Researcher: The site on this Halobacterial output domain-containing protein from Natrialbaceae mixes nonpolar side chains with polar and charged ones. How can a minibinder cover the former while accommodating the latter?

The target is: MAQTESVSVQVVRKVADCEGVDPAALQPPLQTVIDTDALDSLFRLGDETTHADGVVEFTYKGYPVTVDSTGRVDVAQPRASNDCTSGETTE

The starting binder is: SETLYLEFVNLLNSIVPEVPDYEEFMKELYEIIREARELSEKKMEEIYRMAMKRKAEFKALKSKKEKKKLLKEILRELRKAIKEALKEQNN

This is the structural model for those sequences.
Amino acid sequence: MAQTESVSVQVVRKVADCEGVDPAALQPPLQTVIDTDALDSLFRLGDETTHADGVVEFTYKGYPVTVDSTGRVDVAQPRASNDCTSGETTE
Amino acid sequence: SETLYLEFVNLLNSIVPEVPDYEEFMKELYEIIREARELSEKKMEEIYRMAMKRKAEFKALKSKKEKKKLLKEILRELRKAIKEALKEQNN
Repeated sequence: MAQTESVSVQVVRKVADCEGVDPAALQPPLQTVIDTDALDSLFRLGDETTHADGVVEFTYKGYPVTVDSTGRVDVAQPRASNDCTSGETTE
Repeated sequence: SETLYLEFVNLLNSIVPEVPDYEEFMKELYEIIREARELSEKKMEEIYRMAMKRKAEFKALKSKKEKKKLLKEILRELRKAIKEALKEQNN
């Protein structure tokens, strides 16, 4: 079966690429910033015409993220600074 | 493939933070994620389908106390299933 990557996984993968880290270990999880079930459902349930009205925009780890009306994910670099602060991990 | 594994990781990250005091599950969550990475594609698909079914049950609950109880069961079941799958593919 051909596997289509969900929008949420595409975001995680692209941000991890920007950070140079393993997408499975990316912290904090994307799910702390946006409802990923809602995001993925928008593009899984609709065809190309059901989301013609909108673009989803948010910031994750300081990276501006845009998901266009066709579900295409774009991740940009932060404009003035890298606000990617390592979260304190208490062991 | 890595796509299905990352879908699994995102799934877990979508339910764990919904319970009160979810930090107590983070060590177990990380171990599940680490162990699941070693699954074959076929075993990963089986584990992912199990997780999806349990997530649907989790989301249907309204009580945070009930959600926390179910999350404990889900994580235990997933870890057990992953360990058995790893044993089968290595023998």

Modeller: The structures and binding effects here are a model's best guesses, not measurements. Initially, the binder's first helix lies against the target's V9, P23, A24 and P29, and salt bridges reach the target's R13, D22 and D37.

Researcher: Is a candidate with N10L and P17I, both in that helix, a downgrade from the start?

Modeller: No, a predicted upgrade, and it becomes the baseline. Where asparagine met only the target's V9, leucine also covers S8 and V12, with a backbone hydrogen bond to Q31. Isoleucine reaches the target's P29 and Q31, where proline had no steady contact. Added nonpolar burial probably helps, though the credit is shared.

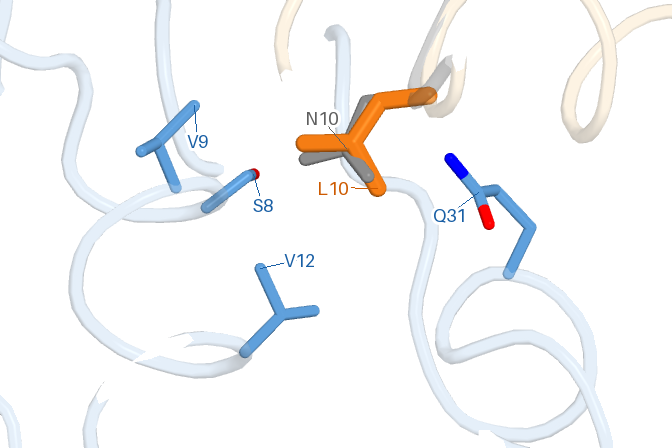
N10L near target S8, V9, V12 and Q31, with the old side chain gray, the new orange and the target's residues blue. Each close-up shows one of several predicted models, with close polar atoms joined by dashes; the description keeps to bonds found in a majority of the models.

Researcher: Imagine adding L6F and N13D in the first helix, with Y22F and Y30W in the second. How does affinity compare?

Modeller: Predicted affinity is far lower, with no reliable placement of the binder. L6 had nestled among the target's V9, R13, P23 and A24, N13 met P29, and both tyrosines only grazed the target. Phenylalanine may fit poorly at 6, but no substitution is isolated.

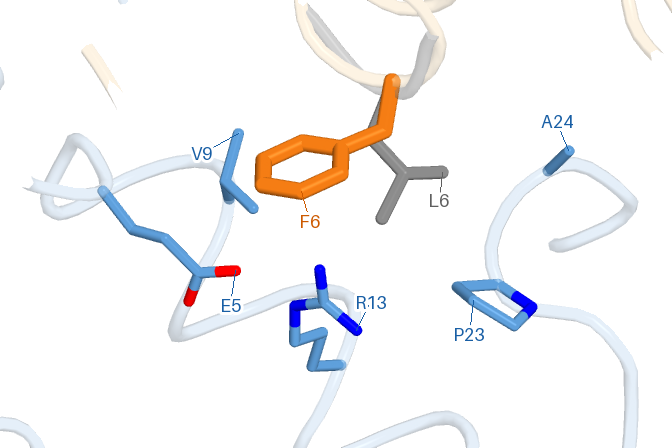
L6F, overlaid on the earlier pose, near target V9, R13, P23 and A24.

Researcher: Are L10I and, in the second helix, R37W worth keeping?

Modeller: Not especially; predicted binding barely changes. Isoleucine preserves leucine's contacts, while tryptophan gives up the salt bridge to target D22. That bridge may be dispensable, or shifts in packing elsewhere may compensate.

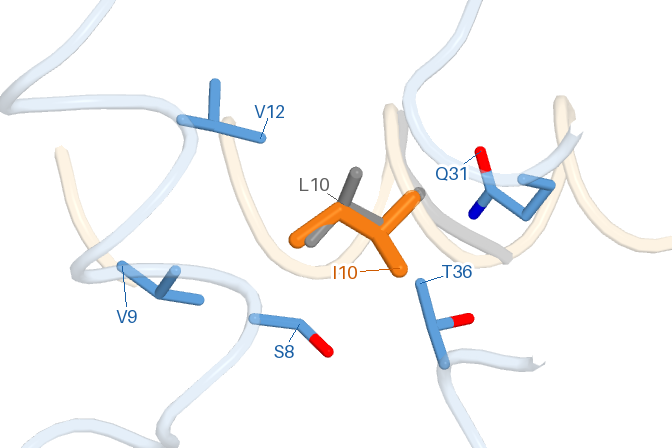
L10I near target S8, V9, V12 and Q31.

Researcher: Does a candidate with S14E and I17T, in the first helix, bind more tightly?

Modeller: No, predicted binding is much weaker. Serine rested against target Q31, whereas glutamate puts negative charge near target D37. Threonine only brushes the P29 and Q31 that isoleucine covered. Repulsion and lost packing could both contribute.

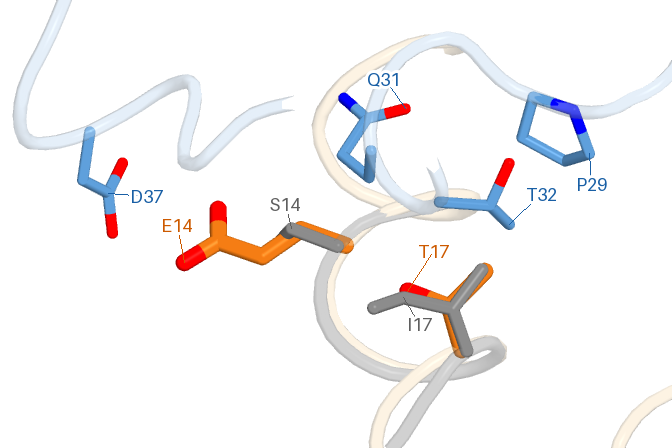
I17T and S14E near target P29, Q31, T32 and D37.

Researcher: E7S with S14H, along the same helix: good idea or bad?

Modeller: Bad; predicted binding drops. Histidine keeps the Q31 contact and adds hydrogen bonds to the target's T36 and D37. But serine at 7 loses glutamate's hydrogen bond to target S6 and most of its contact with V9. New hydrogen bonds don't guarantee a net gain.

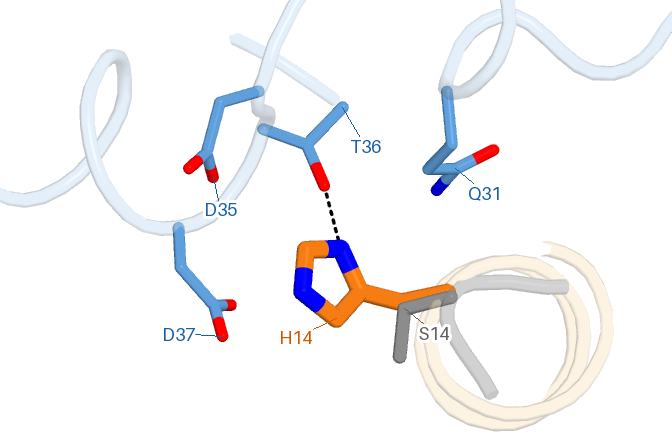
S14H near target Q31, T36 and D37.

Researcher: What is the effect of N13D alone?

Modeller: Neutral, by prediction. Aspartate sits against target P29 as the similarly sized asparagine did. So this substitution by itself is unlikely to explain the second candidate's collapse.

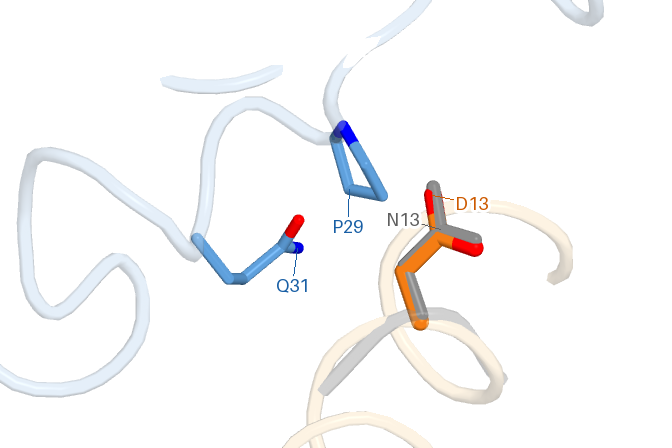
N13D near target P29 and Q31.

Researcher: Is E2A in the opening loop, with Y5H, L6I and E7Y in the first helix, a downgrade?

Modeller: Yes, a large predicted downgrade. Alanine loses the salt bridge to target R13, and histidine loses tyrosine's contact with A24. Isoleucine gains the target's V12 but drops R13 and A24, although tyrosine at 7 still engages S6 and V9. The losses may add up.

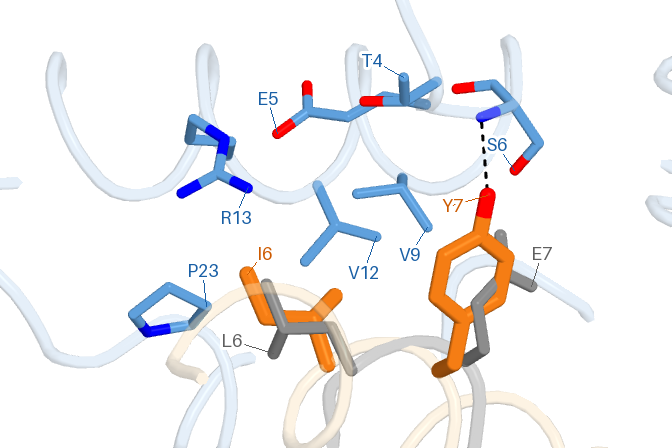
L6I and E7Y near target S6, V9, V12, R13 and P23.

Researcher: Picture T3N in that loop, plus I17M, Y22D and K55R, one in each helix. Where does affinity land?

Modeller: Far below the baseline, in the prediction. Asparagine keeps threonine's hydrogen bond to target R13 but loses E5, and methionine trades target P29 for T32. Aspartate loses tyrosine's faint contacts, while arginine preserves the bridge to target D37. The binder's E2 bridge also goes, leaving several possible causes.

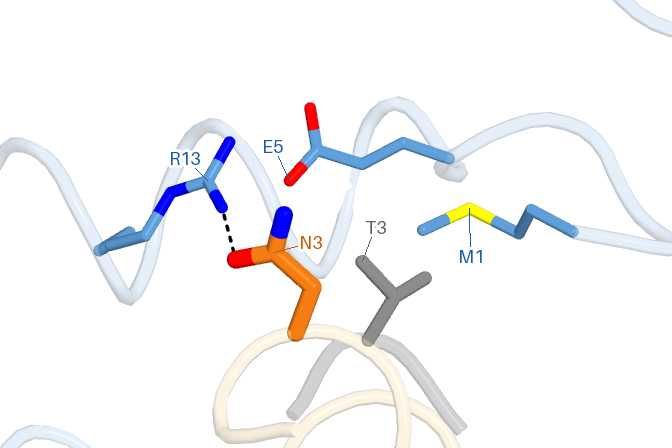
T3N near target E5 and R13.

Researcher: Would N13Q be worth keeping?

Modeller: Yes, predicted binding improves, and this is the new baseline. Glutamine meets target P29 as asparagine did, and the binder's M26 now touches that proline too. The longer side chain may fit better, though the contacts don't settle why.

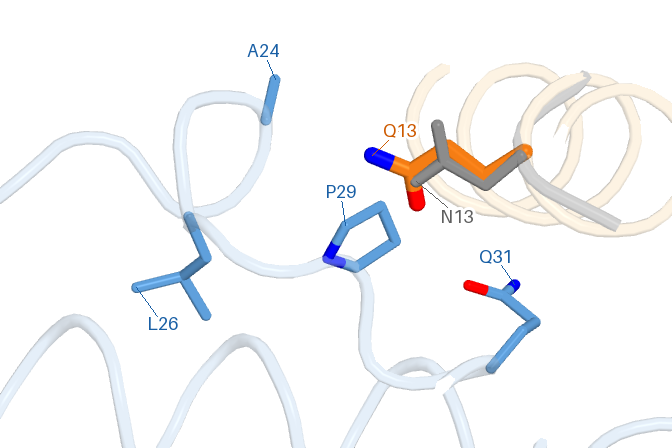
N13Q near target A24, L26, P29 and Q31.

Researcher: Do E7P and S14V give tighter binding?

Modeller: No, it is predicted to be weaker. Valine settles against target Q31, which serine only skims in this baseline. Proline removes a negative charge near target D40, but loses the contacts with S6 and V9. The binder's opening loop also lets go of target E5 and its bridge to R13, perhaps outweighing valine's packing.

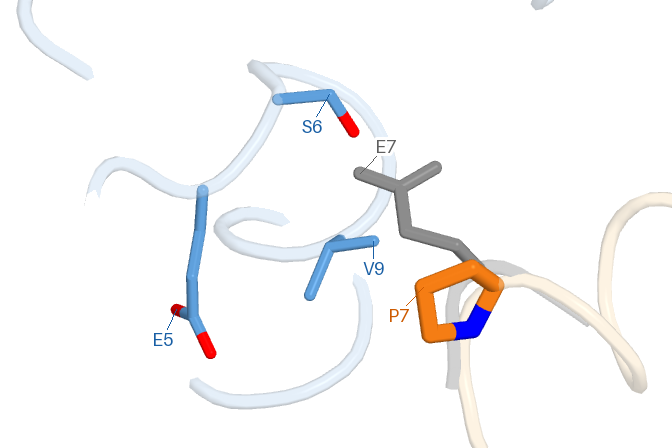
E7P near target E5, S6 and V9.

Researcher: L6V with I17K: good or bad for binding?

Modeller: Bad; predicted binding falls sharply, and no dependable pose emerges. Valine shortens the side chain that met the target's V9, R13, P23 and A24, while lysine brings charge to where isoleucine covered P29. Either could be responsible.

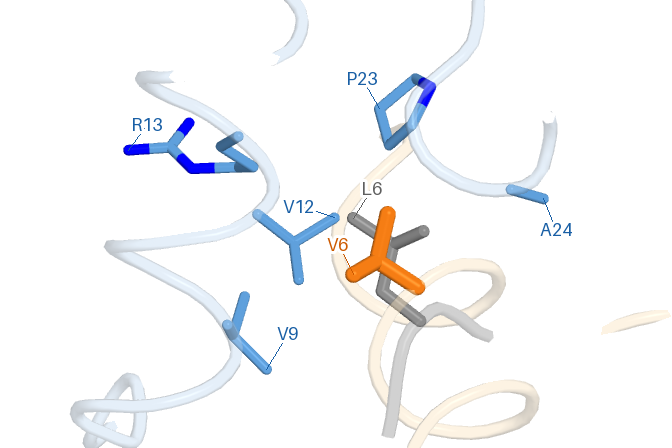
L6V near target V9, R13, P23 and A24.

Researcher: What is the effect of E2N, L6V, Q13N and S14Y?

Modeller: Strongly negative, as modelled. Asparagine at 2 forfeits the bridge to target R13, and valine retains just V9 and P23 of leucine's partners. Tyrosine reaches the target's Q31 and D37. N13 still meets target P29 but reverses an earlier gain, and the binder's I17 and M26 slip off that proline. Thinner packing is a plausible cause.

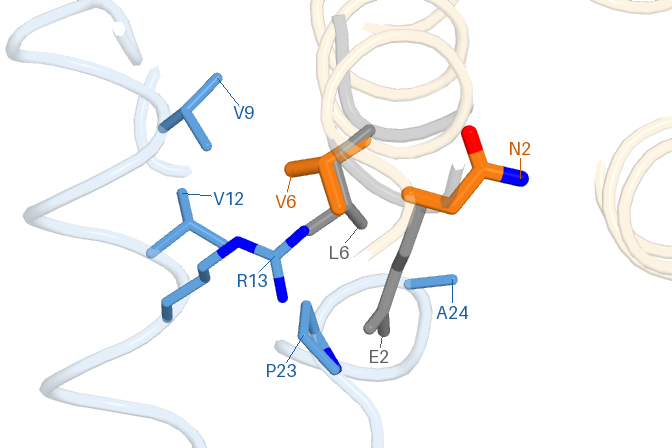
L6V and E2N near target V9, R13, P23 and A24.

Researcher: Should L6M, Q13M, Y22F and Y30F count as a downgrade?

Modeller: Yes, a severe predicted one, with no trustworthy pose. The methionines replace residues seated around the target's P23 and P29. The phenylalanines strip hydroxyls from tyrosines that lightly touched target T32 and the A24 to P29 stretch. The blame can't be divided.

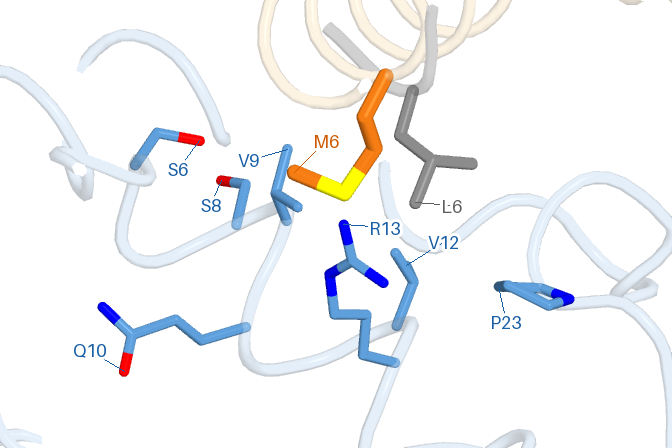
L6M, overlaid on the earlier pose, near target V9, V12, R13 and P23.

Researcher: Suppose the second helix takes M26L and the third K55L. How does affinity compare?

Modeller: It is expected to be much lower. Neither leucine holds a steady contact, so methionine's packing on target P29 and lysine's bridge to D37 both vanish. The binder's L10 also leaves target V12. Leucine cannot pair with a carboxylate, which may be part of the cost.

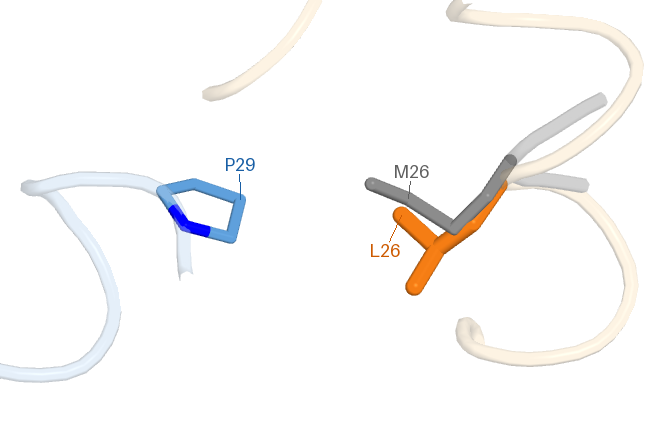
M26L near target P29.

Researcher: Would S14E with I17A be worth adopting?

Modeller: No, predicted binding declines steeply. Glutamate rests on target Q31 but again approaches the like-charged D37, and alanine keeps Q31 while losing P29. This echoes the fourth candidate, again without separating charge from size.

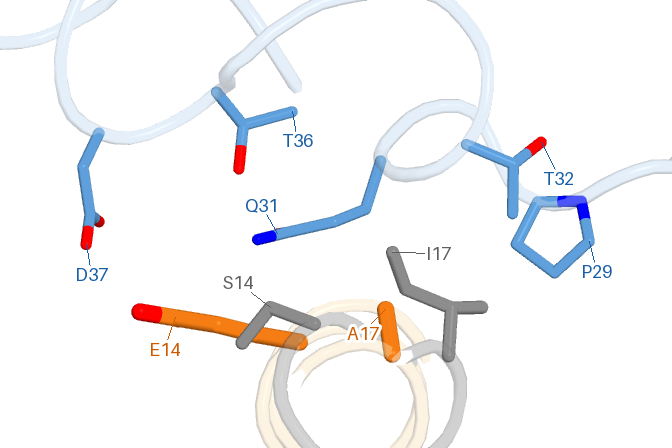
S14E and I17A near target P29, Q31 and D37.

Researcher: Does the binder hold more tightly with E2K and E7S?

Modeller: No, modelled binding is weaker. Lysine replaces the bridge to target R13 with a glancing contact between positive side chains. Serine again loses target S6 and scarcely reaches V9. The binder's L6 also loses R13, so this end apparently loosens.

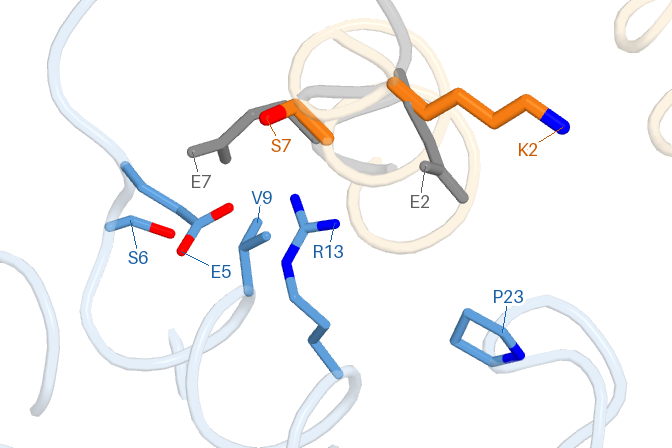
E7S and E2K near target S6, V9 and R13.

Researcher: E7P, S14V, I17Y and M26E together: good idea or bad?

Modeller: Good; predicted affinity rises, and all four are kept. Proline again gives up target S6, and valine rests on Q31. Tyrosine spans the target's P29 and T32, where isoleucine met P29 and Q31, while glutamate at 26 leaves P29. The binder's L6 gains target V12 and K59 bridges to D37, although the opening loop's bridge to R13 goes. E7P and S14V fared worse as a pair, so I17Y, M26E or both make the difference in this setting. I suspect the ring's broad contact.

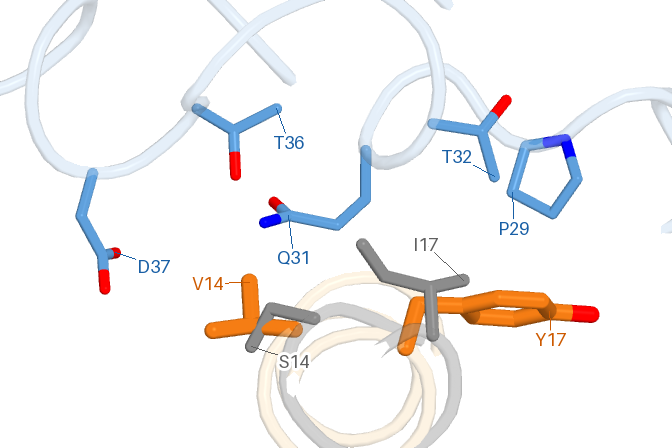
I17Y and S14V near target P29, Q31 and T32.

Researcher: Which design comes out best overall?

Modeller: That one, with E7P, N10L, N13Q, S14V, P17Y and M26E. It is predicted to bind far better than the start, with a confidently modelled interface.

Its sequence is: SETLYLPFVLLLQVIVYEVPDYEEFEKELYEIIREARELSEKKMEEIYRMAMKRKAEFKALKSKKEKKKLLKEILRELRKAIKEALKEQNN

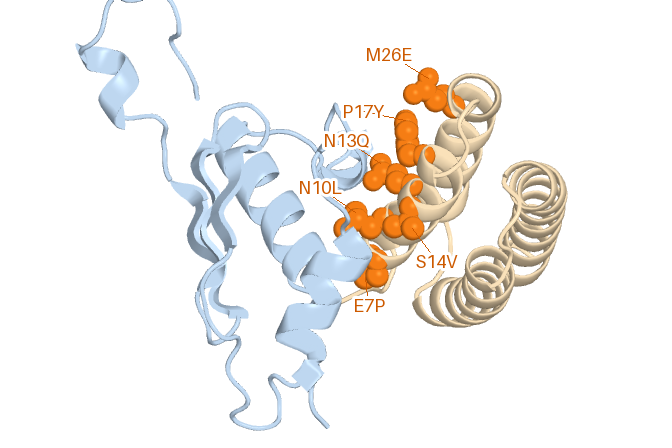
The final complex, with the target pale blue, the binder pale orange and side chains differing from the start as orange spheres.

Researcher: So what does this target want from a binder?

Modeller: The predictions favor a largely nonpolar face on the first helix. Leucine at 6 and leucine, or perhaps isoleucine, at 10 cover the patch around the target's V9 and V12, while the binder's Y5 and V9 meet target A24. Glutamine at 13 and a large residue such as tyrosine at 17 cover target P29, with valine at 14 against Q31. Around that face, lysines at 55 and 59 pair with target D37, Y30 hydrogen-bonds to target Q27, and R37 makes a possibly optional bridge to target D22.

They disfavor replacing L6, placing glutamate at 14 near target D37, making position 17 small or charged, and removing the positive charge at 55. Each of those warnings comes from combined substitutions, so none is established alone.